Engineer: The target is an HPt domain-containing protein from Candidatus Marinimicrobia.

Target sequence: MTEDYLNDPEFIIIRREYLDDLRAKAPENLASAQAGNFEPVRTFGHNLKGNGTSFGFQRISELGADIEKAAIEGAQDILLDRLPKLIEFLGEVTL

Starting nanobody: QVQLVESGGGPVEAGGSLRLSCAASGRNLSRYAIAWFRQAPGKEREFLSVLIVIAGWPSIADSVKGRFTMSRDPAKITVYLQMNGLKPEDTAVYYCAAIDLSLYGGFDDADGYDDWGQGTQVTVSS

This is the structural model for those sequences.
Amino acid sequence: MTEDYLNDPEFIIIRREYLDDLRAKAPENLASAQAGNFEPVRTFGHNLKGNGTSFGFQRISELGADIEKAAIEGAQDILLDRLPKLIEFLGEVTL
Amino acid sequence: QVQLVESGGGPVEAGGSLRLSCAASGRNLSRYAIAWFRQAPGKEREFLSVLIVIAGWPSIADSVKGRFTMSRDPAKITVYLQMNGLKPEDTAVYYCAAIDLSLYGGFDDADGYDDWGQGTQVTVSS
């Protein structure tokens, strides 16, 4: 398939490290959004938007775009919906 | 860390095509992504495309999708930017840049890239 490169053993290690980094950061960003501190959440969303698809996770890029936009706009209710969805996805995916 | 050398720029007529090359060298290139950016006079650097070296599958910015494509030579660490349907507004210095994948930055963010080529000038005349 067109995504055989995603299964390269060295790239799987890199992709797993990426997921582990996000698993550590996503709860911190949820806490920041809960506290109304949107600037770090904006940066987090920006990074997810810009790298998720390249690591093989289109869903992460989609959530990242929503998170970045919501953080820019100060839409706390959207952040408190999307960040838990990201955490749930990260718990479901395995490499 | 990663050394990058662009080539293939120059003058071109509107509607024409150019192919830019970026020769990369360094240790552990498989842990990097290589991106193309451009900078027109008085403007910020603009992201065009990125390719993870080990993966070889490019992502292209919407602003140039359909006209620009990115690829690599798997036998060498050389990436290419094929530019078709060139317009005067494509006039810029074109840069390749490398980012360590473990930084987890957005690949479209020029500030995340530590290693840059010298740039190659593309000038599109009407």

Analyst: All structures and binding outcomes here are computed predictions, not measurements.

Engineer: Numbering sequentially along each chain, what does I52→E in the binder's CDR2 do?

Analyst: It ranks far worse than the start, which stays the baseline. Isoleucine rests against target F11 and S54, while the glutamate design has no reliable pose. Burying a charge beside an aromatic ring is a plausible cost.

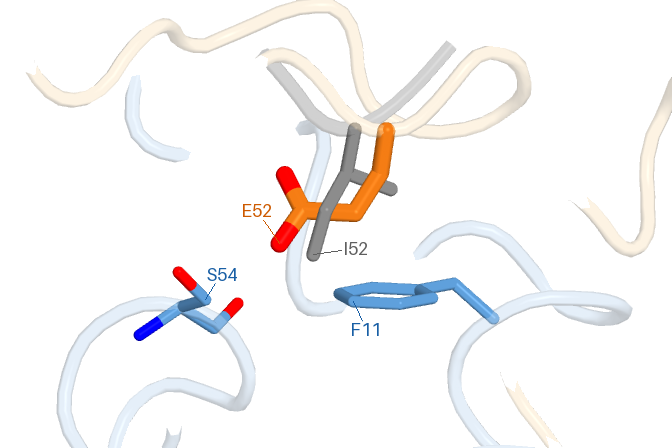
I52→E beside target F11 and S54, with the old side chain gray, the new one orange and target residues blue. In every panel, a dashed line is a polar contact in that particular model; the description keeps to bonds found in a majority of the models.

Engineer: What about Y104→F + G106→A in CDR3?

Analyst: Computed binding goes up, making this the baseline. Without its hydroxyl, the ring still touches target Y18, D21 and F55, and adds E17. Alanine's methyl meets target G50, both positions keep their backbone hydrogen bonds, and binder D109 gains a hydrogen bond to target H46. The fit may be closer, but neither replacement can be credited alone.

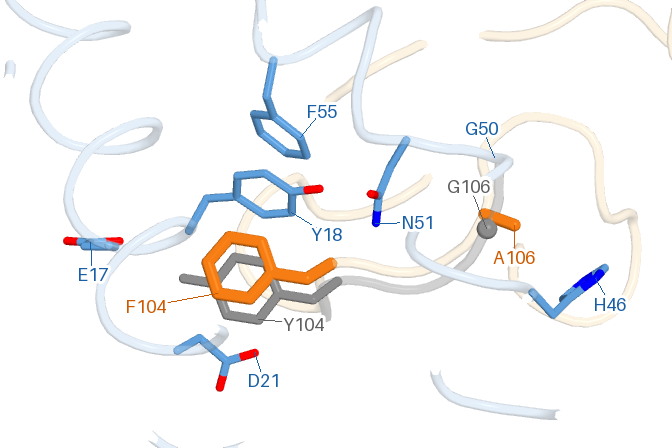
Y104→F + G106→A with target E17, Y18, D21, H46, G50, N51 and F55.

Engineer: And F104→D at that same CDR3 position?

Analyst: That ranks worse than the baseline. Aspartate forms a salt bridge with target K25, but gives up the ring's packing and the backbone hydrogen bond to target N51. A charge pair seems a poor substitute for a broad aromatic surface.

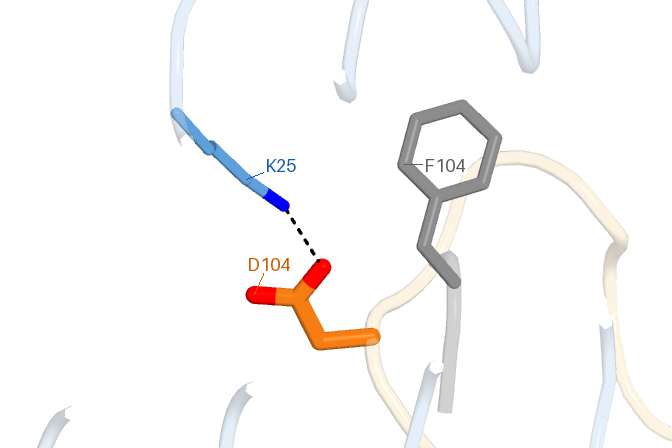
F104→D near target K25, with the old binder superimposed on the new pose.

Engineer: How does F107→V + D109→L fare in CDR3?

Analyst: Computed binding goes down sharply. In the baseline, binder F107 lies against target N51, S54 and F55, and binder D109 hydrogen-bonds to target H46. Valine offers less surface and leucine's side chain cannot make that bond, but with no dependable pose, either or both could be responsible.

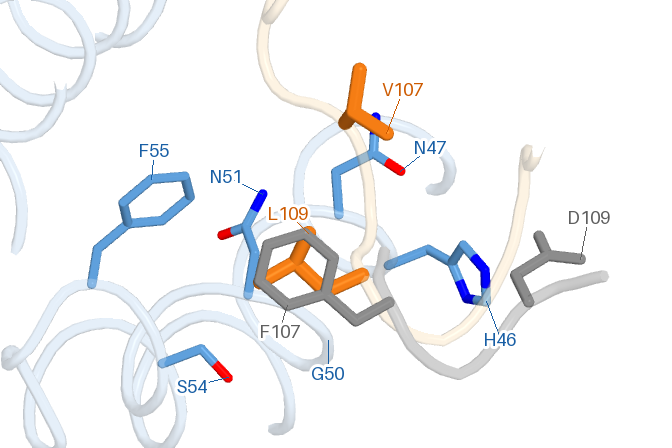
F107→V + D109→L overlaid on the earlier pose, with target H46, N47, G50, N51, S54 and F55.

Engineer: Staying in CDR3, what happens with L101→M + D109→F?

Analyst: The design ranks far worse. Methionine keeps target I14 and also reaches F11 and F55, but phenylalanine only grazes target H46, losing the hydrogen bond. Binder F107 also loses its backbone bond to target G50. The extra nonpolar contact apparently cannot offset these losses, though the two replacements aren't separated.

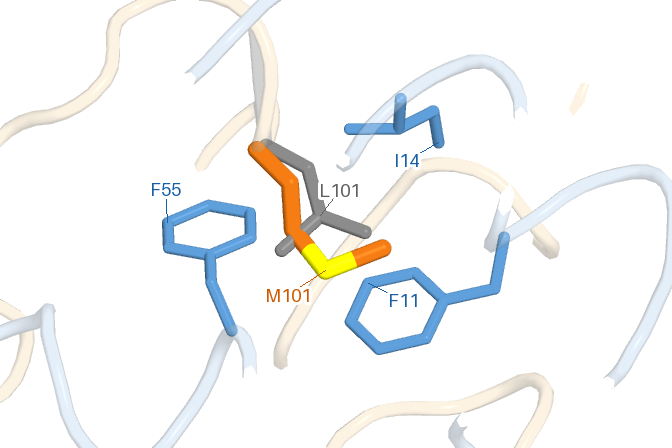
L101→M with target F11, I14 and F55.

Engineer: What about I54→V + F107→G, spanning CDR2 and CDR3?

Analyst: It ranks far below the baseline and cannot be placed reliably. Valine trims a side chain that touched target E10 and F11, while glycine removes the ring at 107 and makes the loop more flexible. That is the larger chemical change, but this pair cannot assign blame.

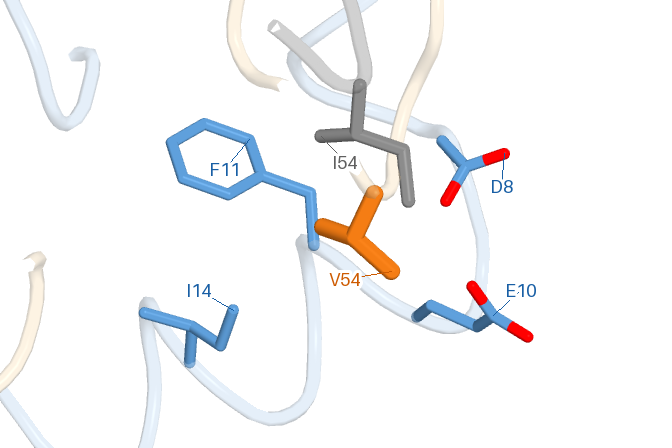
I54→V with target D8, E10, F11 and I14.

Engineer: And G105→H in CDR3?

Analyst: Computed binding is essentially unchanged, so the baseline stays. Both residues hydrogen-bond to target N51 through their backbone, which probably explains why adding a side chain matters little.

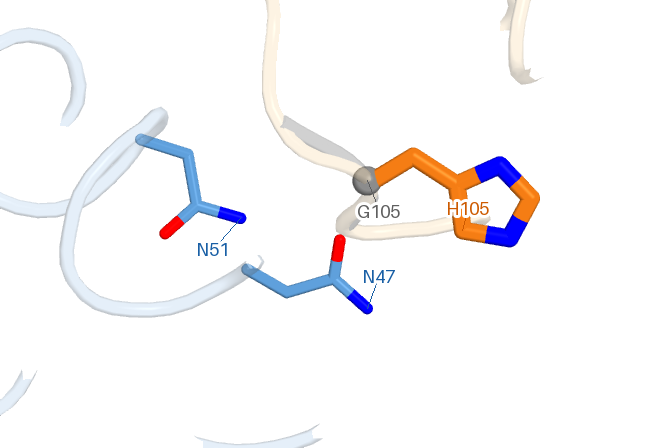
G105→H beside target N47 and N51.

Engineer: What does A55→L do in CDR2?

Analyst: It ranks much worse. Leucine keeps alanine's contact with target Y5 and adds F11. However, binder W57 loses target Y5, binder I52 loses target S54, and binder F107 loses its backbone bond to target G50. The bulk may push neighbouring residues out of place.

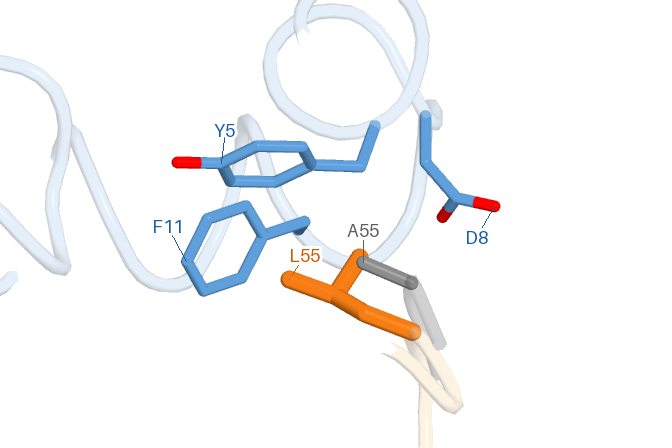
A55→L with target Y5, D8 and F11.

Engineer: How about L101→W in CDR3?

Analyst: This design ranks better and becomes the baseline. Leucine touches target I14, whereas tryptophan spans I14 and F55. Binder I52 also reaches target F55, and binder I54 trades target F11 for I14, although binder A106 slips off target G50. The broad indole ring probably covers this hydrophobic patch more fully.

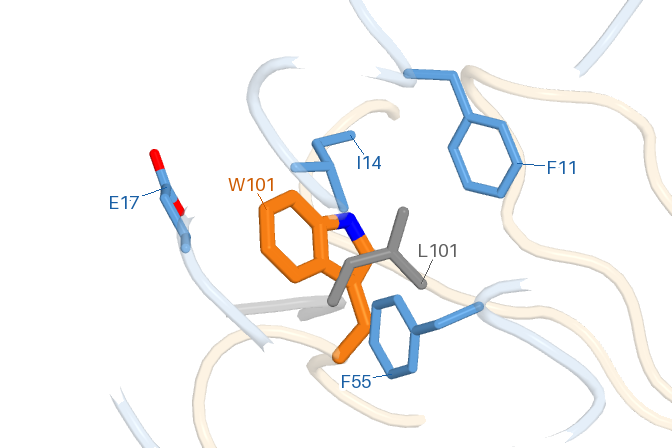
L101→W with target F11, I14, E17 and F55.

Engineer: And I52→Y in CDR2?

Analyst: Computed binding goes down a long way. Isoleucine touches target F11, S54 and F55, but tyrosine keeps only F11. Binder W101 also loses target F55, and binder A106 loses its backbone bond to target N47. The site seems to suit a compact nonpolar side chain better than a long, polar-tipped ring.

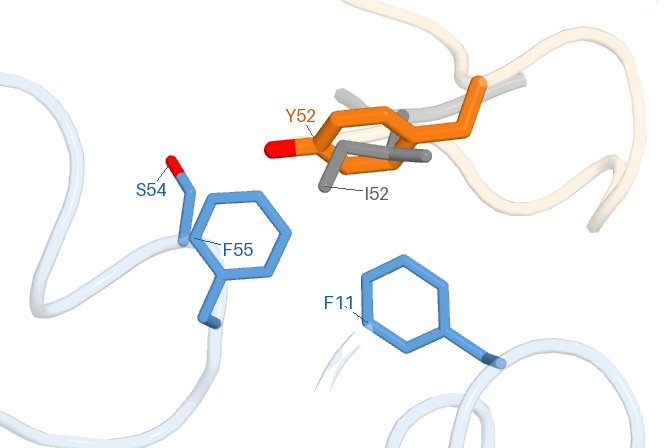
I52→Y with target F11, S54 and F55.

Engineer: What comes of D109→N in CDR3?

Analyst: It ranks far worse. Aspartate sits against target H46 and hydrogen-bonds to it, while asparagine hardly makes contact. They are similar in size, so the carboxylate's charge or its strength as an acceptor probably matters. That also fits both earlier pairs that removed this aspartate.

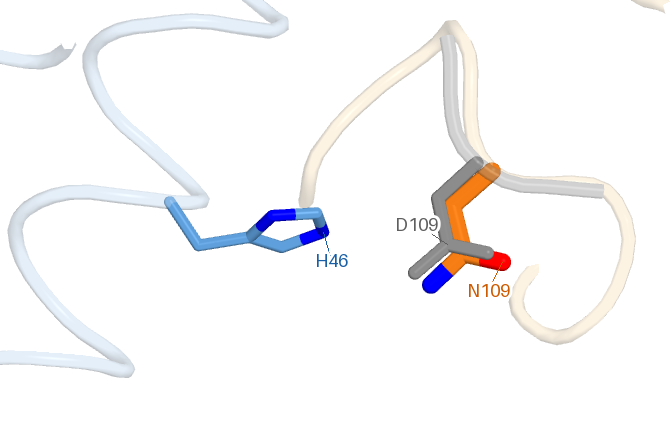
D109→N beside target H46.

Engineer: What about W57→L + D108→E, in CDR2 and CDR3?

Analyst: The ranking is about level, and neither replacement is kept. Leucine retains tryptophan's contact with target Y5 and adds F11, while either acid at 108 only skims the target. Binder R31 gains a salt bridge to target E17, yet the added contacts bring no clear benefit.

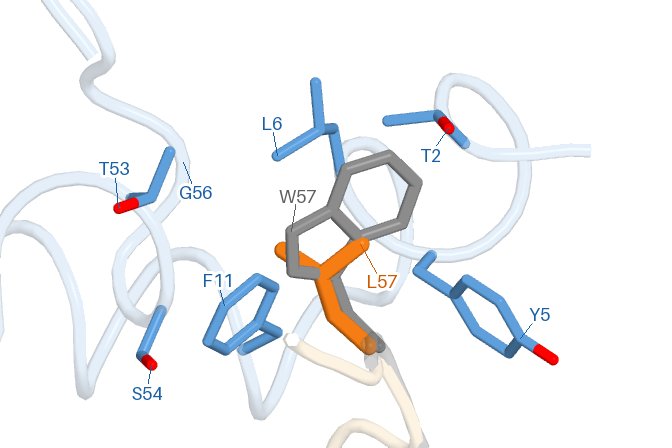
W57→L with nearby target residues including Y5, L6, F11 and S54.

Engineer: And F107→S by itself in CDR3?

Analyst: Computed binding goes down steeply. Serine hydrogen-bonds to the backbone of target G50, but the ring's packing against target N51, S54 and F55 disappears. Binder F104 also comes away from target E17, Y18 and D21. Despite some gains elsewhere, the ring at 107 appears necessary to seat the loop.

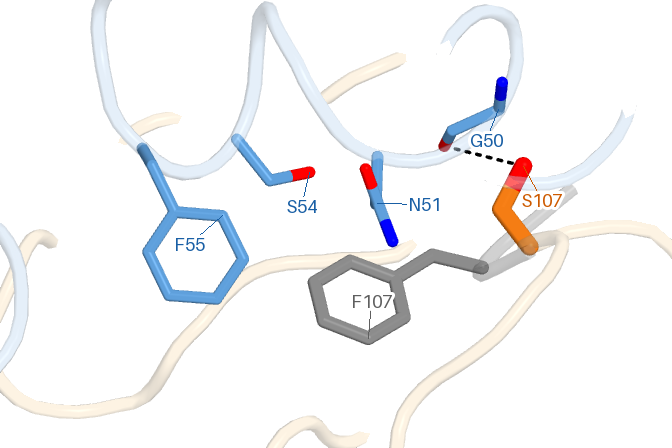
F107→S with target G50, N51, S54 and F55.

Engineer: How does S59→D + G105→K do, in CDR2 and CDR3?

Analyst: It ranks better, and both enter the baseline. Serine only brushes target T53 and S54, whereas aspartate settles against T53 and hydrogen-bonds to both the backbone and side chain of S54. Lysine simply keeps the backbone bond to target N51, and binder A106 regains target G50. The contacts point toward aspartate, but its effect isn't isolated.

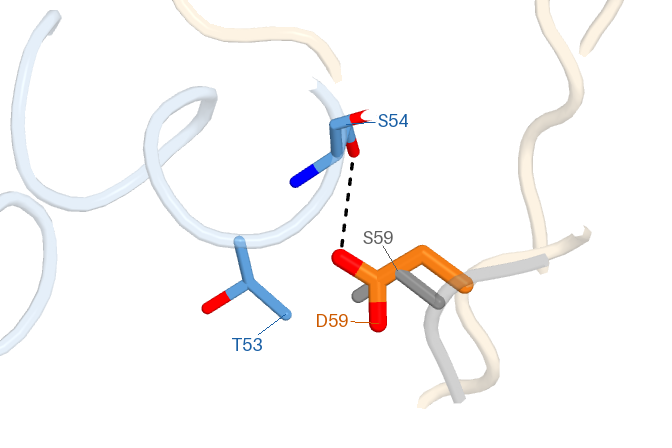
S59→D beside target T53 and S54.

Engineer: What happens with I52→L + K105→G, in those same loops?

Analyst: Computed binding goes down. Leucine still touches target F11 and F55, and glycine still bonds to target N51. However, binder D59 loses its bond to the side chain of target S54, and binder A106 loses target G50. Altered branching or a looser backbone could shift the fit, and the pair cannot distinguish them.

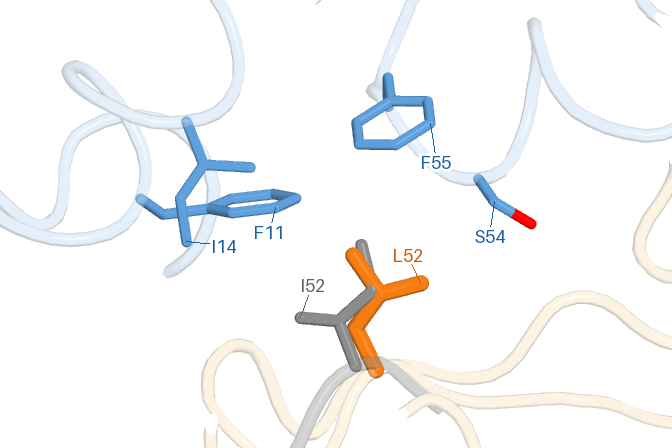
I52→L with target F11, I14, S54 and F55.

Engineer: And I54→H + G56→W in CDR2?

Analyst: That design ranks worse. Histidine keeps isoleucine's contact with target E10 and adds a hydrogen bond to it, while neither glycine nor tryptophan at 56 makes a lasting contact. The contacts don't explain the decline.

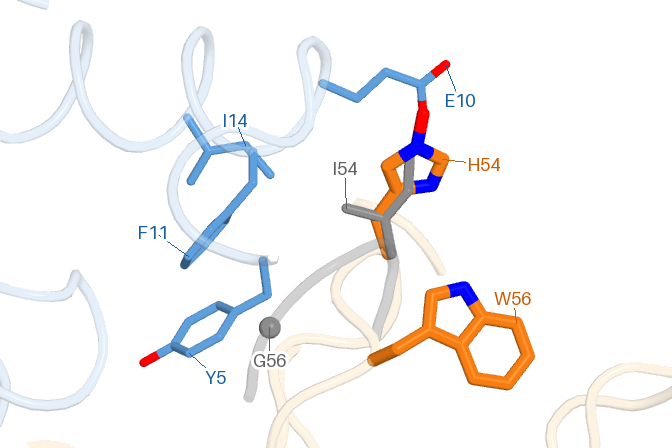
I54→H + G56→W with target Y5, E10, F11 and I14.

Engineer: Which design is best overall?

Analyst: The one carrying S59→D + L101→W + Y104→F + G105→K + G106→A. It ranks far better than the start, and its interface is predicted with confidence.

Final sequence: QVQLVESGGGPVEAGGSLRLSCAASGRNLSRYAIAWFRQAPGKEREFLSVLIVIAGWPDIADSVKGRFTMSRDPAKITVYLQMNGLKPEDTAVYYCAAIDWSLFKAFDDADGYDDWGQGTQVTVSS

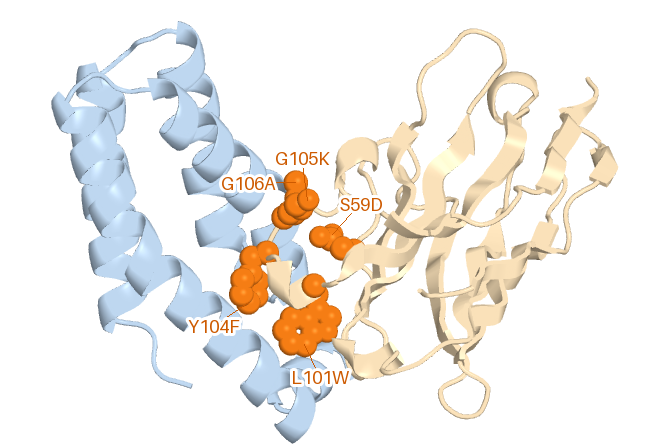
The final complex, with the target pale blue, the binder pale orange and side chains that differ from the start as orange spheres.

Engineer: So what does this target want from a binder?

Analyst: The predictions favor nonpolar cover around target F55, largely from CDR3 aromatics. Binder W101 spans target I14 and F55, binder F104 extends to target E17, Y18 and D21, and binder F107 covers target N51 and S54. In CDR2, they favor isoleucine at 52 and a small alanine at 55, both beside target F11.

They also favor specific polar partners: aspartate at binder 109 for target H46 and, less certainly, aspartate at binder 59 for target S54. The backbone of binder residues 104 to 107 should stay placed to hydrogen-bond with target N47, G50 and N51.

Binder positions 57, 105 and 108 appear more tolerant. The changes to avoid are a negative charge or a large ring at 52, extra bulk at 55, removing the ring at 104 or 107, and neutralizing 109. A new local contact tends not to pay when neighbouring residues lose theirs.